Mutating a minibinder against a Myroides Rieske domain-containing protein

Target, the Rieske domain-containing protein from Myroides: MKKIFLILFTIVLTISCSKSNNDNNYPNIPVVNINFDLNLNLPSANDLRVPNGTYIDYNHGYNGIAIVNNVRYYSAWELTCPDHNAATPCSKLVQKKKNDIYVYCQCKDKHNGQEAQFSLITGQSMTPGLKYVQLKPYPVYESNGALRIRY

Starting minibinder, 89 residues: VEESEEEKKSLKPNLDIINFLLEREFNEYKSGEISQEEAKRRLRFMVANMPPLFIKDFALADEIFEKLDSEESAEEVFKRLKEAVRRNQ

Modelled complex:
Amino acid sequence: MKKIFLILFTIVLTISCSKSNNDNNYPNIPVVNINFDLNLNLPSANDLRVPNGTYIDYNHGYNGIAIVNNVRYYSAWELTCPDHNAATPCSKLVQKKKNDIYVYCQCKDKHNGQEAQFSLITGQSMTPGLKYVQLKPYPVYESNGALRIRY
Amino acid sequence: VEESEEEKKSLKPNLDIINFLLEREFNEYKSGEISQEEAKRRLRFMVANMPPLFIKDFALADEIFEKLDSEESAEEVFKRLKEAVRRNQ
């Protein structure tokens, strides 16, 4: 009985202690491990065949990953606003239309009344005056008709 | 690798965004809205995440990173990078 309680108590404590595992360059975004493969031949990935075409994945990263055809290579970005605490659902970045090269923070009460807009081309804020102006990048490896993201 | 005319046309929107951001951040630096340290941090991010600009010219990328690590001003690095972007148009 006591040993079982100690094990459960220890597990809870370690979970609580690991909550602050954020990237130093992205202090508002919790680190998550990524093991994601995308087959470029899938119909859902067809837009990645066109310059500036995008693919949105909601099942990896903290809030998701946007992949963009950057003409000569593929870029991948974390879909979490870097400019404030990520714990609220509005921190999830969204496109306003299919294949939009911009993503937007949904938090109305942040950014001093501005809409935070980020370019998927460069990973940089198009909105002036933010404190954290850069999307979190994920390295992309292309091989055998697939993209691989490991973080 | 030689660039096709189609590839150059496809890069135009990307280069326009890069030029816009370089000009705005340069103005923010010149006005004092961002420090030299912050300006260099942003320039490093741009170079690290803009391979279409540097795919053919890794020596240029190395030159820019060396300048960013030196006592050279952020202004000189902005000017060098803006010229490199112009050459890719």

The site combined strands and loops of the target. Binder helix 1 ran from target V71 and R72, past target N52 and N70, to the target loop spanning I121 to M126. Helix 2 and the loop after it lay against target Y73, W77, Q124, V133 and Q134. Every structure and binding outcome here was computed, and none was measured. Each round mutated the parent, meaning the best design up to that point.

Round 1. P51->R replaced a binder proline that sat just after helix 2 and rested on target Y73. The mutation left predicted binding about the same, and the parent stayed. The arginine found no lasting partner on the target, which suggested that the proline's contact had contributed little.

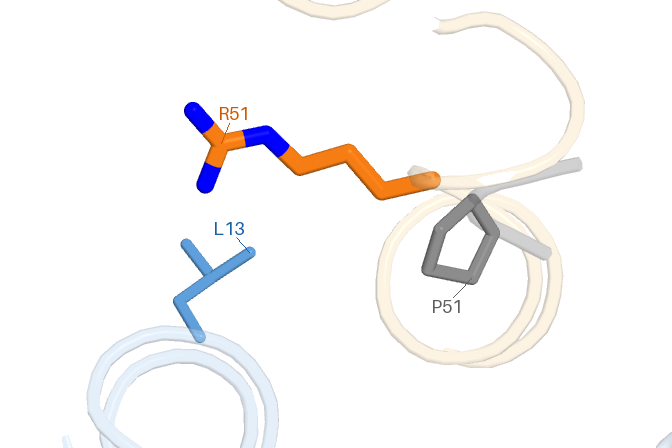
Binder P51->R near target L13, with the old binder laid onto the new pose; close-ups show the old side chain gray, the new one orange and target residues blue. Only one of the repeated predictions is pictured each time, with dashes for its possible hydrogen bonds; the discussion ignores those that don't recur across predictions.

Round 2. E3->Y/N49->L changed an N-terminal glutamate salt-bridged to target R72, and a helix 2 asparagine that touched target W77 and made a backbone hydrogen bond to target Y73. Against the parent, the prediction came out far worse, and both mutations were dropped. The variant could not be placed reliably on the target, so no contacts explained the result or singled out either mutation.

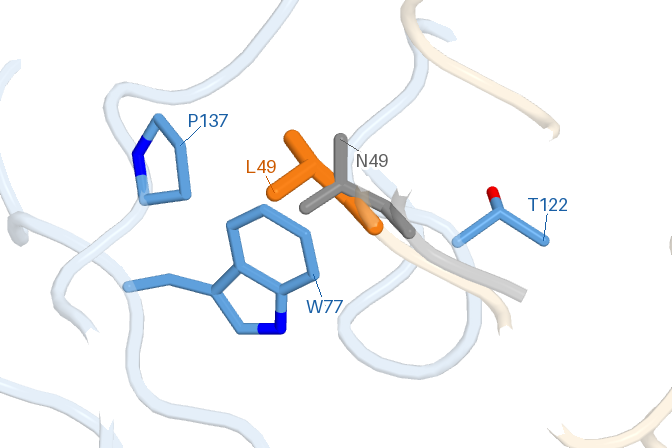
N49->L with target W77, T122 and P137, the variant laid onto the earlier design's pose.

Round 3. E3->Y/E25->D paired the same replacement of the salt-bridging glutamate with a shorter acid in helix 1, where binder E25 hydrogen-bonded to target Q124. In complex with the target, the variant was predicted to bind more favorably than the parent, and replaced it. Binder Y3 lay against target R72, D25 only grazed target Q124, E2 gained a backbone hydrogen bond to target R72, and E7 reached target V71. The closer N-terminal fit may have outweighed the lost polar contacts, though neither mutation was tested alone.

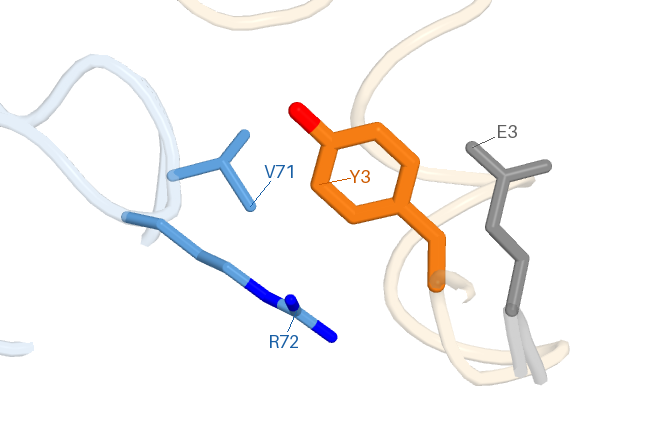
E3->Y with target V71 and R72, the old binder laid onto the new pose.

Round 4. M46->H changed a helix 2 methionine that only brushed target Q124. It made predicted binding far weaker and was not kept. The histidine did form a hydrogen bond to target Q124, so the contacts did not account for the loss. Possibly a rigid polar ring fitted poorly in space that suited a flexible hydrophobic chain.

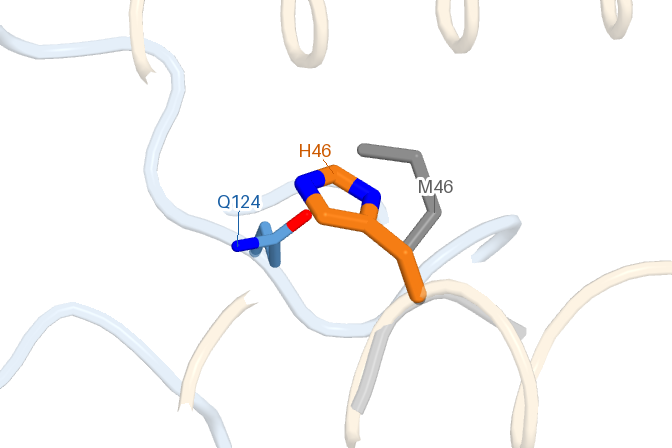
M46->H beside target Q124.

Round 5. F45->N removed a helix 2 ring seated among target W77, G123, Q124 and Q134. The computed result was far worse than the parent, which stood. The asparagine retained only target Q134, and binder R41 lost its hydrogen bond to that residue. A small amide probably could not cover the broad surface that the phenyl ring had buried.

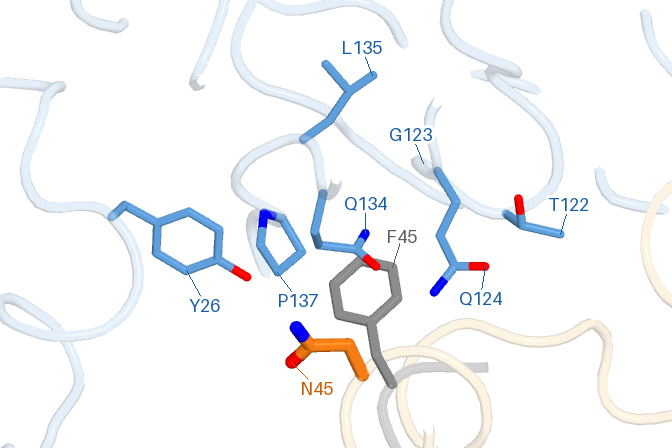
F45->N among target residues including G123, Q124, Q134 and P137.

Round 6. D25->E/R42->Y lengthened the helix 1 acid that grazed target Q124 and replaced a helix 2 arginine lying on target V133. The variant was predicted to bind far less favorably than the parent and was discarded. No dependable pose emerged. Tyrosine at 42 was a plausible cause, but binder Y3 and E25 had also coincided in round 2, so the blame remained unsettled.

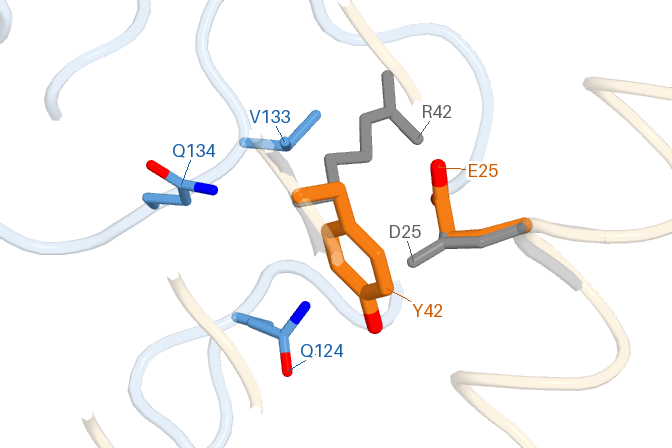
D25->E/R42->Y with target Q124, V133 and Q134, the variant laid onto the earlier design's pose.

Round 7. L11->V shortened a helix 1 leucine in contact with target V71. It left predicted binding essentially unchanged, and the parent stayed. Valine still reached target V71, so a smaller hydrophobic side chain seemed sufficient here.

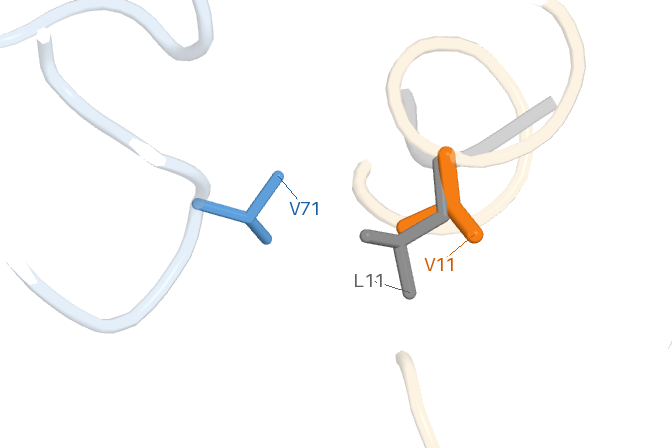
L11->V beside target V71.

Round 8. P13->K replaced a proline within helix 1 that had no persistent target contact. The prediction was better than for the parent, and the mutation was carried forward. The lysine lay against target I101, while binder Y3 picked up target V71 and binder E6 picked up target P51. The lysine's methylene chain likely supplied useful packing, and restoring a backbone NH may also have steadied the helix.

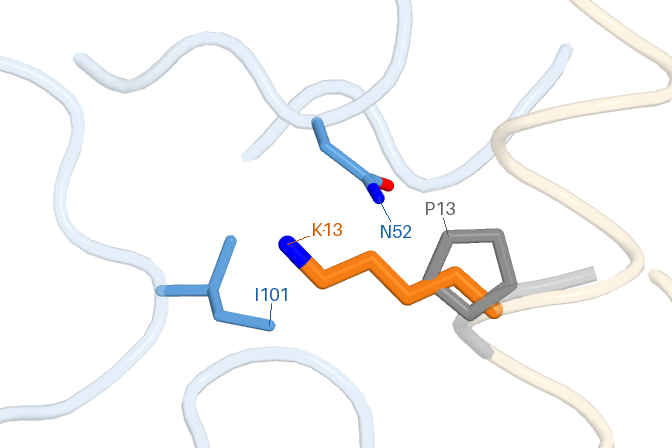
P13->K with target N52 and I101.

Round 9. S10->F/N14->W put two aromatic rings on helix 1. Binder S10 had skimmed target P51, N52 and V71, while N14 had hydrogen-bonded to target N52 and N70 and touched target I121. The variant's modelled binding was less favorable than the parent's, and it was set aside. The phenylalanine packed against target P51 and N52, and the tryptophan kept target I121 without the hydrogen bonds. Added bulk apparently did not repay the lost polar pairing, although the two mutations were not separated.

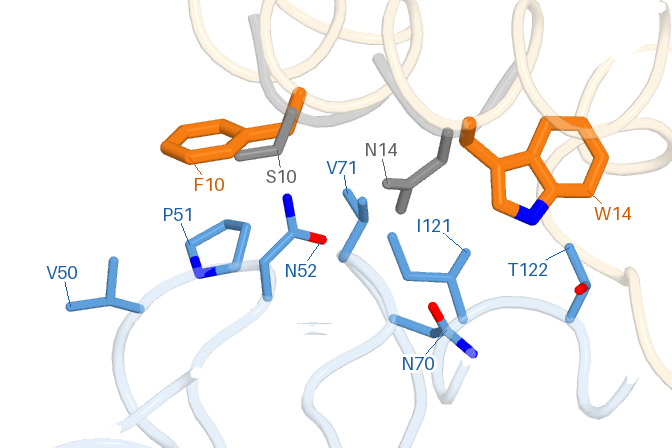
S10->F/N14->W with target residues including P51, N52, N70 and I121.

Round 10. E2->P changed an N-terminal loop residue whose backbone hydrogen-bonded to target R72. It made no real difference to predicted binding and was not adopted. Proline preserved that bond, consistent with a contact that needed the main chain and asked little of the side chain.

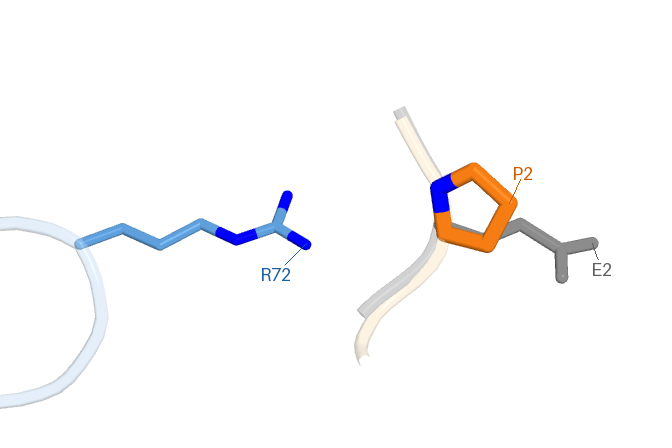
E2->P beside target R72.

Round 11. E2->S/P52->I altered the same backbone partner of target R72, along with a proline after helix 2 that rested on target Y73. The pair was predicted to do better than the parent, and both mutations were kept. Serine retained the backbone bond, and isoleucine scarcely met target Y73, but binder M50 now settled onto target T122 and Q124. Removing the proline may have freed the loop to bring that methionine in, though this round could not divide the credit.

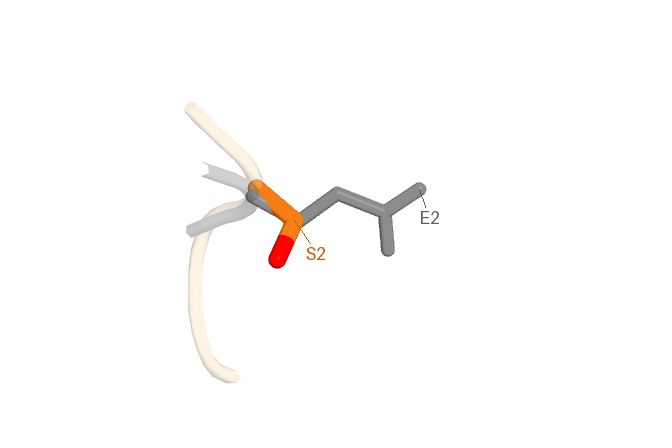
E2->S, with no target residue close enough to be drawn.

Round 12. S10->G/M46->H changed the helix 1 serine, by now packed against target P51, and the helix 2 methionine at the edge of target Q124. The variant was computed to bind far less favorably than the parent and was dropped. Glycine made only glancing contacts, histidine again hydrogen-bonded to target Q124, binder M50 left target T122 and Q124, and binder F45 left target P137. Given round 4, the histidine alone could have explained this, although glycine may also have loosened the helix.

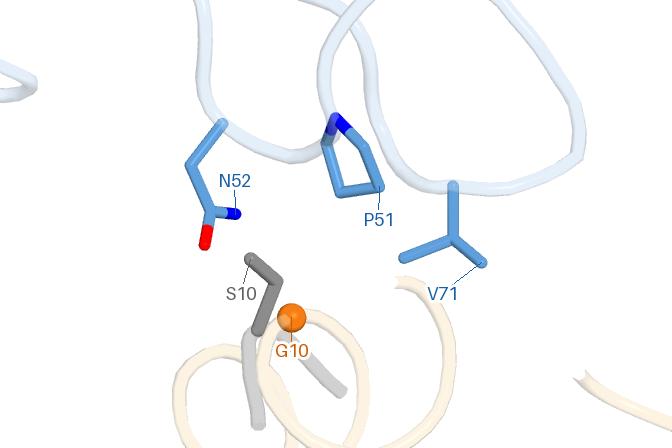
S10->G with target P51, N52 and V71.

Round 13. R24->L/I52->L replaced a helix 1 arginine that hydrogen-bonded to the backbone of target S125 and M126, and the loop isoleucine that skimmed target Y73. Together they made predicted binding weaker, and the parent stayed. Binder L24 met target P128, and L52 met target V71 and Y73, but binder F45 and M50 both came off target Q124. The new hydrophobic contacts seemed a poor exchange for the arginine's hydrogen bonds.

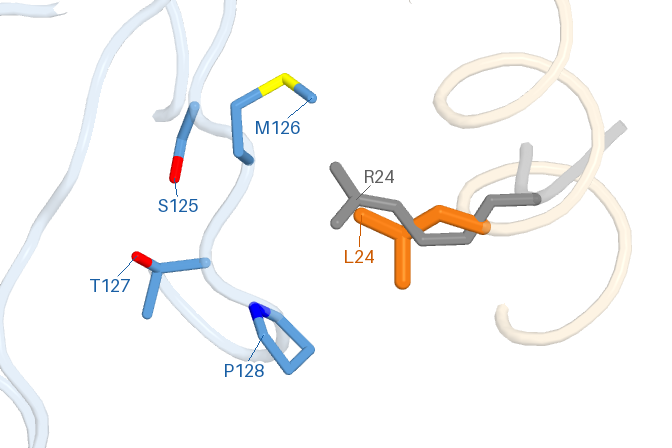
R24->L with target S125, M126, T127 and P128.

Round 14. N14->Y/R41->A changed the helix 1 asparagine bonded to target N52 and N70, and a helix 2 arginine that now hardly reached target Q134. The computed outcome was worse than the parent, so neither was kept. Tyrosine packed against target N70, Y73 and I121 and hydrogen-bonded to target Y73 instead, while alanine remained marginal. As in round 9, a large ring had displaced the asparagine's bonds, a likely cause, though each round included a second mutation.

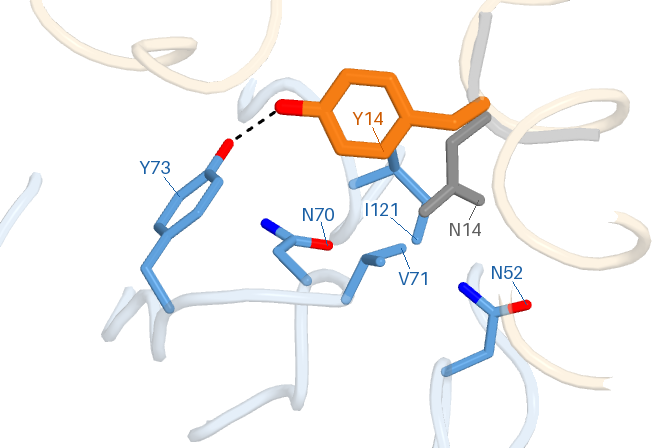
N14->Y with target N52, N70, V71, Y73 and I121.

Round 15. R24->L, this time alone, removed the arginine that held the backbone of target S125 and M126. In the modelled complex, the variant was predicted to bind less favorably than the parent, and it was not retained. Leucine again touched target P128, and target Q124 gained a hydrogen bond from binder D25 while losing binder F45 and M50. This isolated a cost at position 24, probably because exposed backbone carbonyls need a hydrogen-bond donor that a leucine side chain cannot offer.

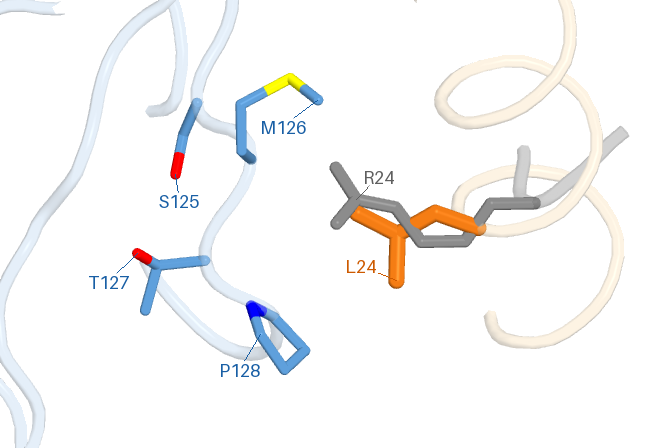
R24->L beside the target loop from S125 to P128.

Round 16. I18->V trimmed a helix 1 isoleucine in slight contact with target T122. Predicted binding was about the same, and the parent stood. Valine was just as peripheral, which may explain the tolerance. Binder N14 lost its hydrogen bond to target N70 while binder N49 gained a backbone one to target Y73, among other shifts with no evident net effect.

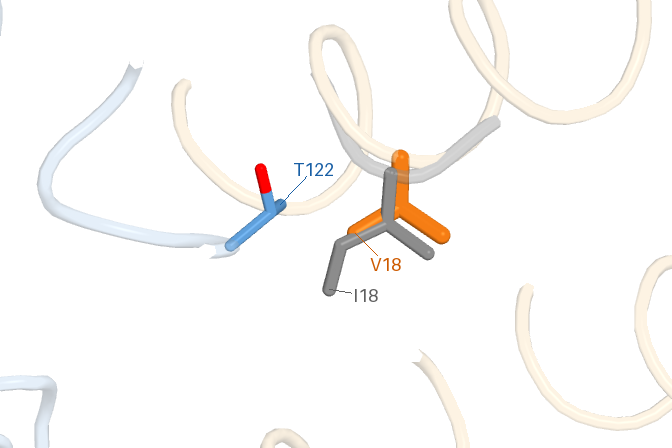
I18->V beside target T122.

Round 17. I17->Y enlarged a helix 1 residue that leaned on target M126. Relative to the parent, the prediction was far worse, and the mutation was discarded. Tyrosine touched target I101 and M126 and hydrogen-bonded to target Y102, but the binder shifted. Binder L21 lost its packing with target M126, R24 lost its hydrogen bond to that residue, and R42 left target V133. The ring was probably too large to fit without disturbing contacts on both helices.

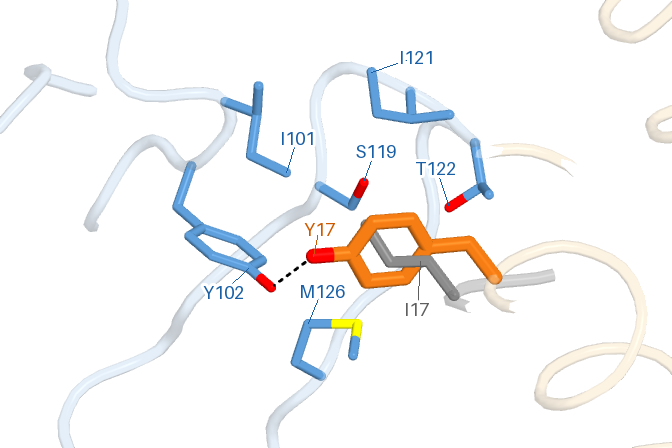
I17->Y with target residues including I101, Y102, I121 and M126.

Round 18. I52->P returned proline to the loop position where isoleucine only brushed target Y73, leaving binder S2 in place. The variant's computed binding was less favorable than the parent's, so isoleucine stayed. Proline regained target Y73, but binder M50 lost target T122 and Q124. This reversal tied the gain of round 11 at least partly to position 52, which likely acted by positioning the nearby methionine.

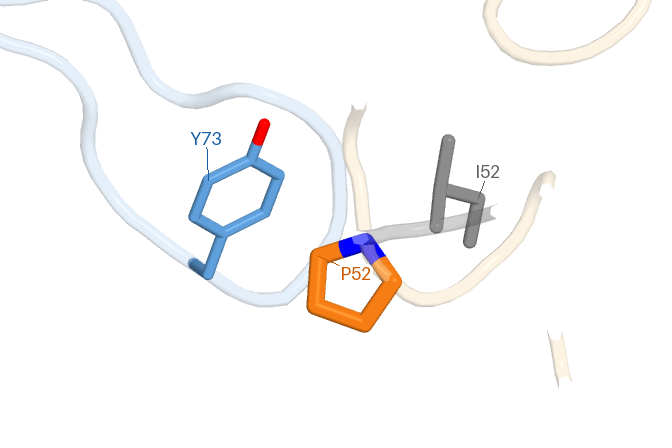
I52->P beside target Y73.

Round 19. Y3->L/L11->M changed the N-terminal tyrosine lying on target V71 and R72, and a helix 1 leucine that by now only grazed target V71. The pair made no appreciable difference to predicted binding and was not adopted. Binder L3 kept target R72, and M11 packed against target V71. One mutation may have offset the other, or both positions may simply accept various hydrophobic side chains.

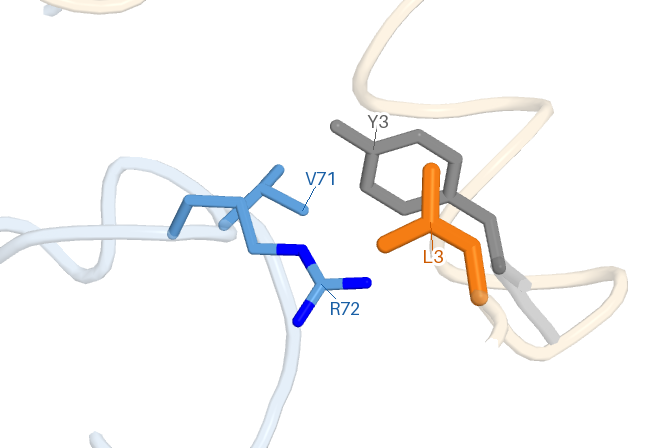
Y3->L with target V71 and R72.

The best design overall came from round 11: VSYSEEEKKSLKKNLDIINFLLERDFNEYKSGEISQEEAKRRLRFMVANMPILFIKDFALADEIFEKLDSEESAEEVFKRLKEAVRRNQ

It carried E2->S/E3->Y/P13->K/E25->D/P52->I and was predicted to bind far better than the starting design, with a confidently modelled interface.

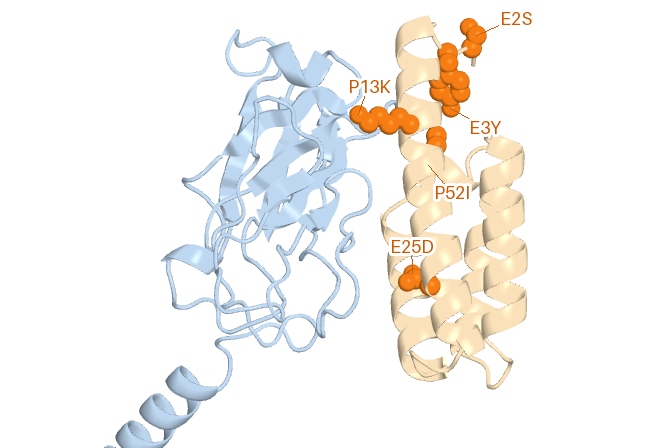
The whole final complex, with the target pale blue, the binder pale orange and the side chains that differ from the start as orange spheres.

The predictions favored a binder that gripped the target loop from I121 to M126 with both helices. On helix 2, that meant a broad hydrophobic ring, F45, over target W77, G123, Q124, Q134 and P137, with methionine beside it at 46. On helix 1, it meant aliphatic I17 against target M126, alongside the unmutated F20 and L21, and a long hydrogen-bond donor, R24, for the backbone of target S125 and M126. A small amide at binder position 14 appeared to suit target N52 and N70, on evidence from paired mutations only.

Around that core, the predictions favored lysine over proline at binder position 13, next to target I101, and isoleucine over proline at 52, with binder M50 resting on target T122 and Q124. Binder Y3 and D25 helped as a pair, and positions 2, 3, 11, 18 and 51 tolerated some change. The mutations to avoid were a small polar residue at 45, histidine at 46, tyrosine at 17, leucine at 24 and, less certainly, large rings at 14 or 42 and leucine at 49. A new hydrogen bond was no guarantee of better predicted binding, especially when established packing was lost with it.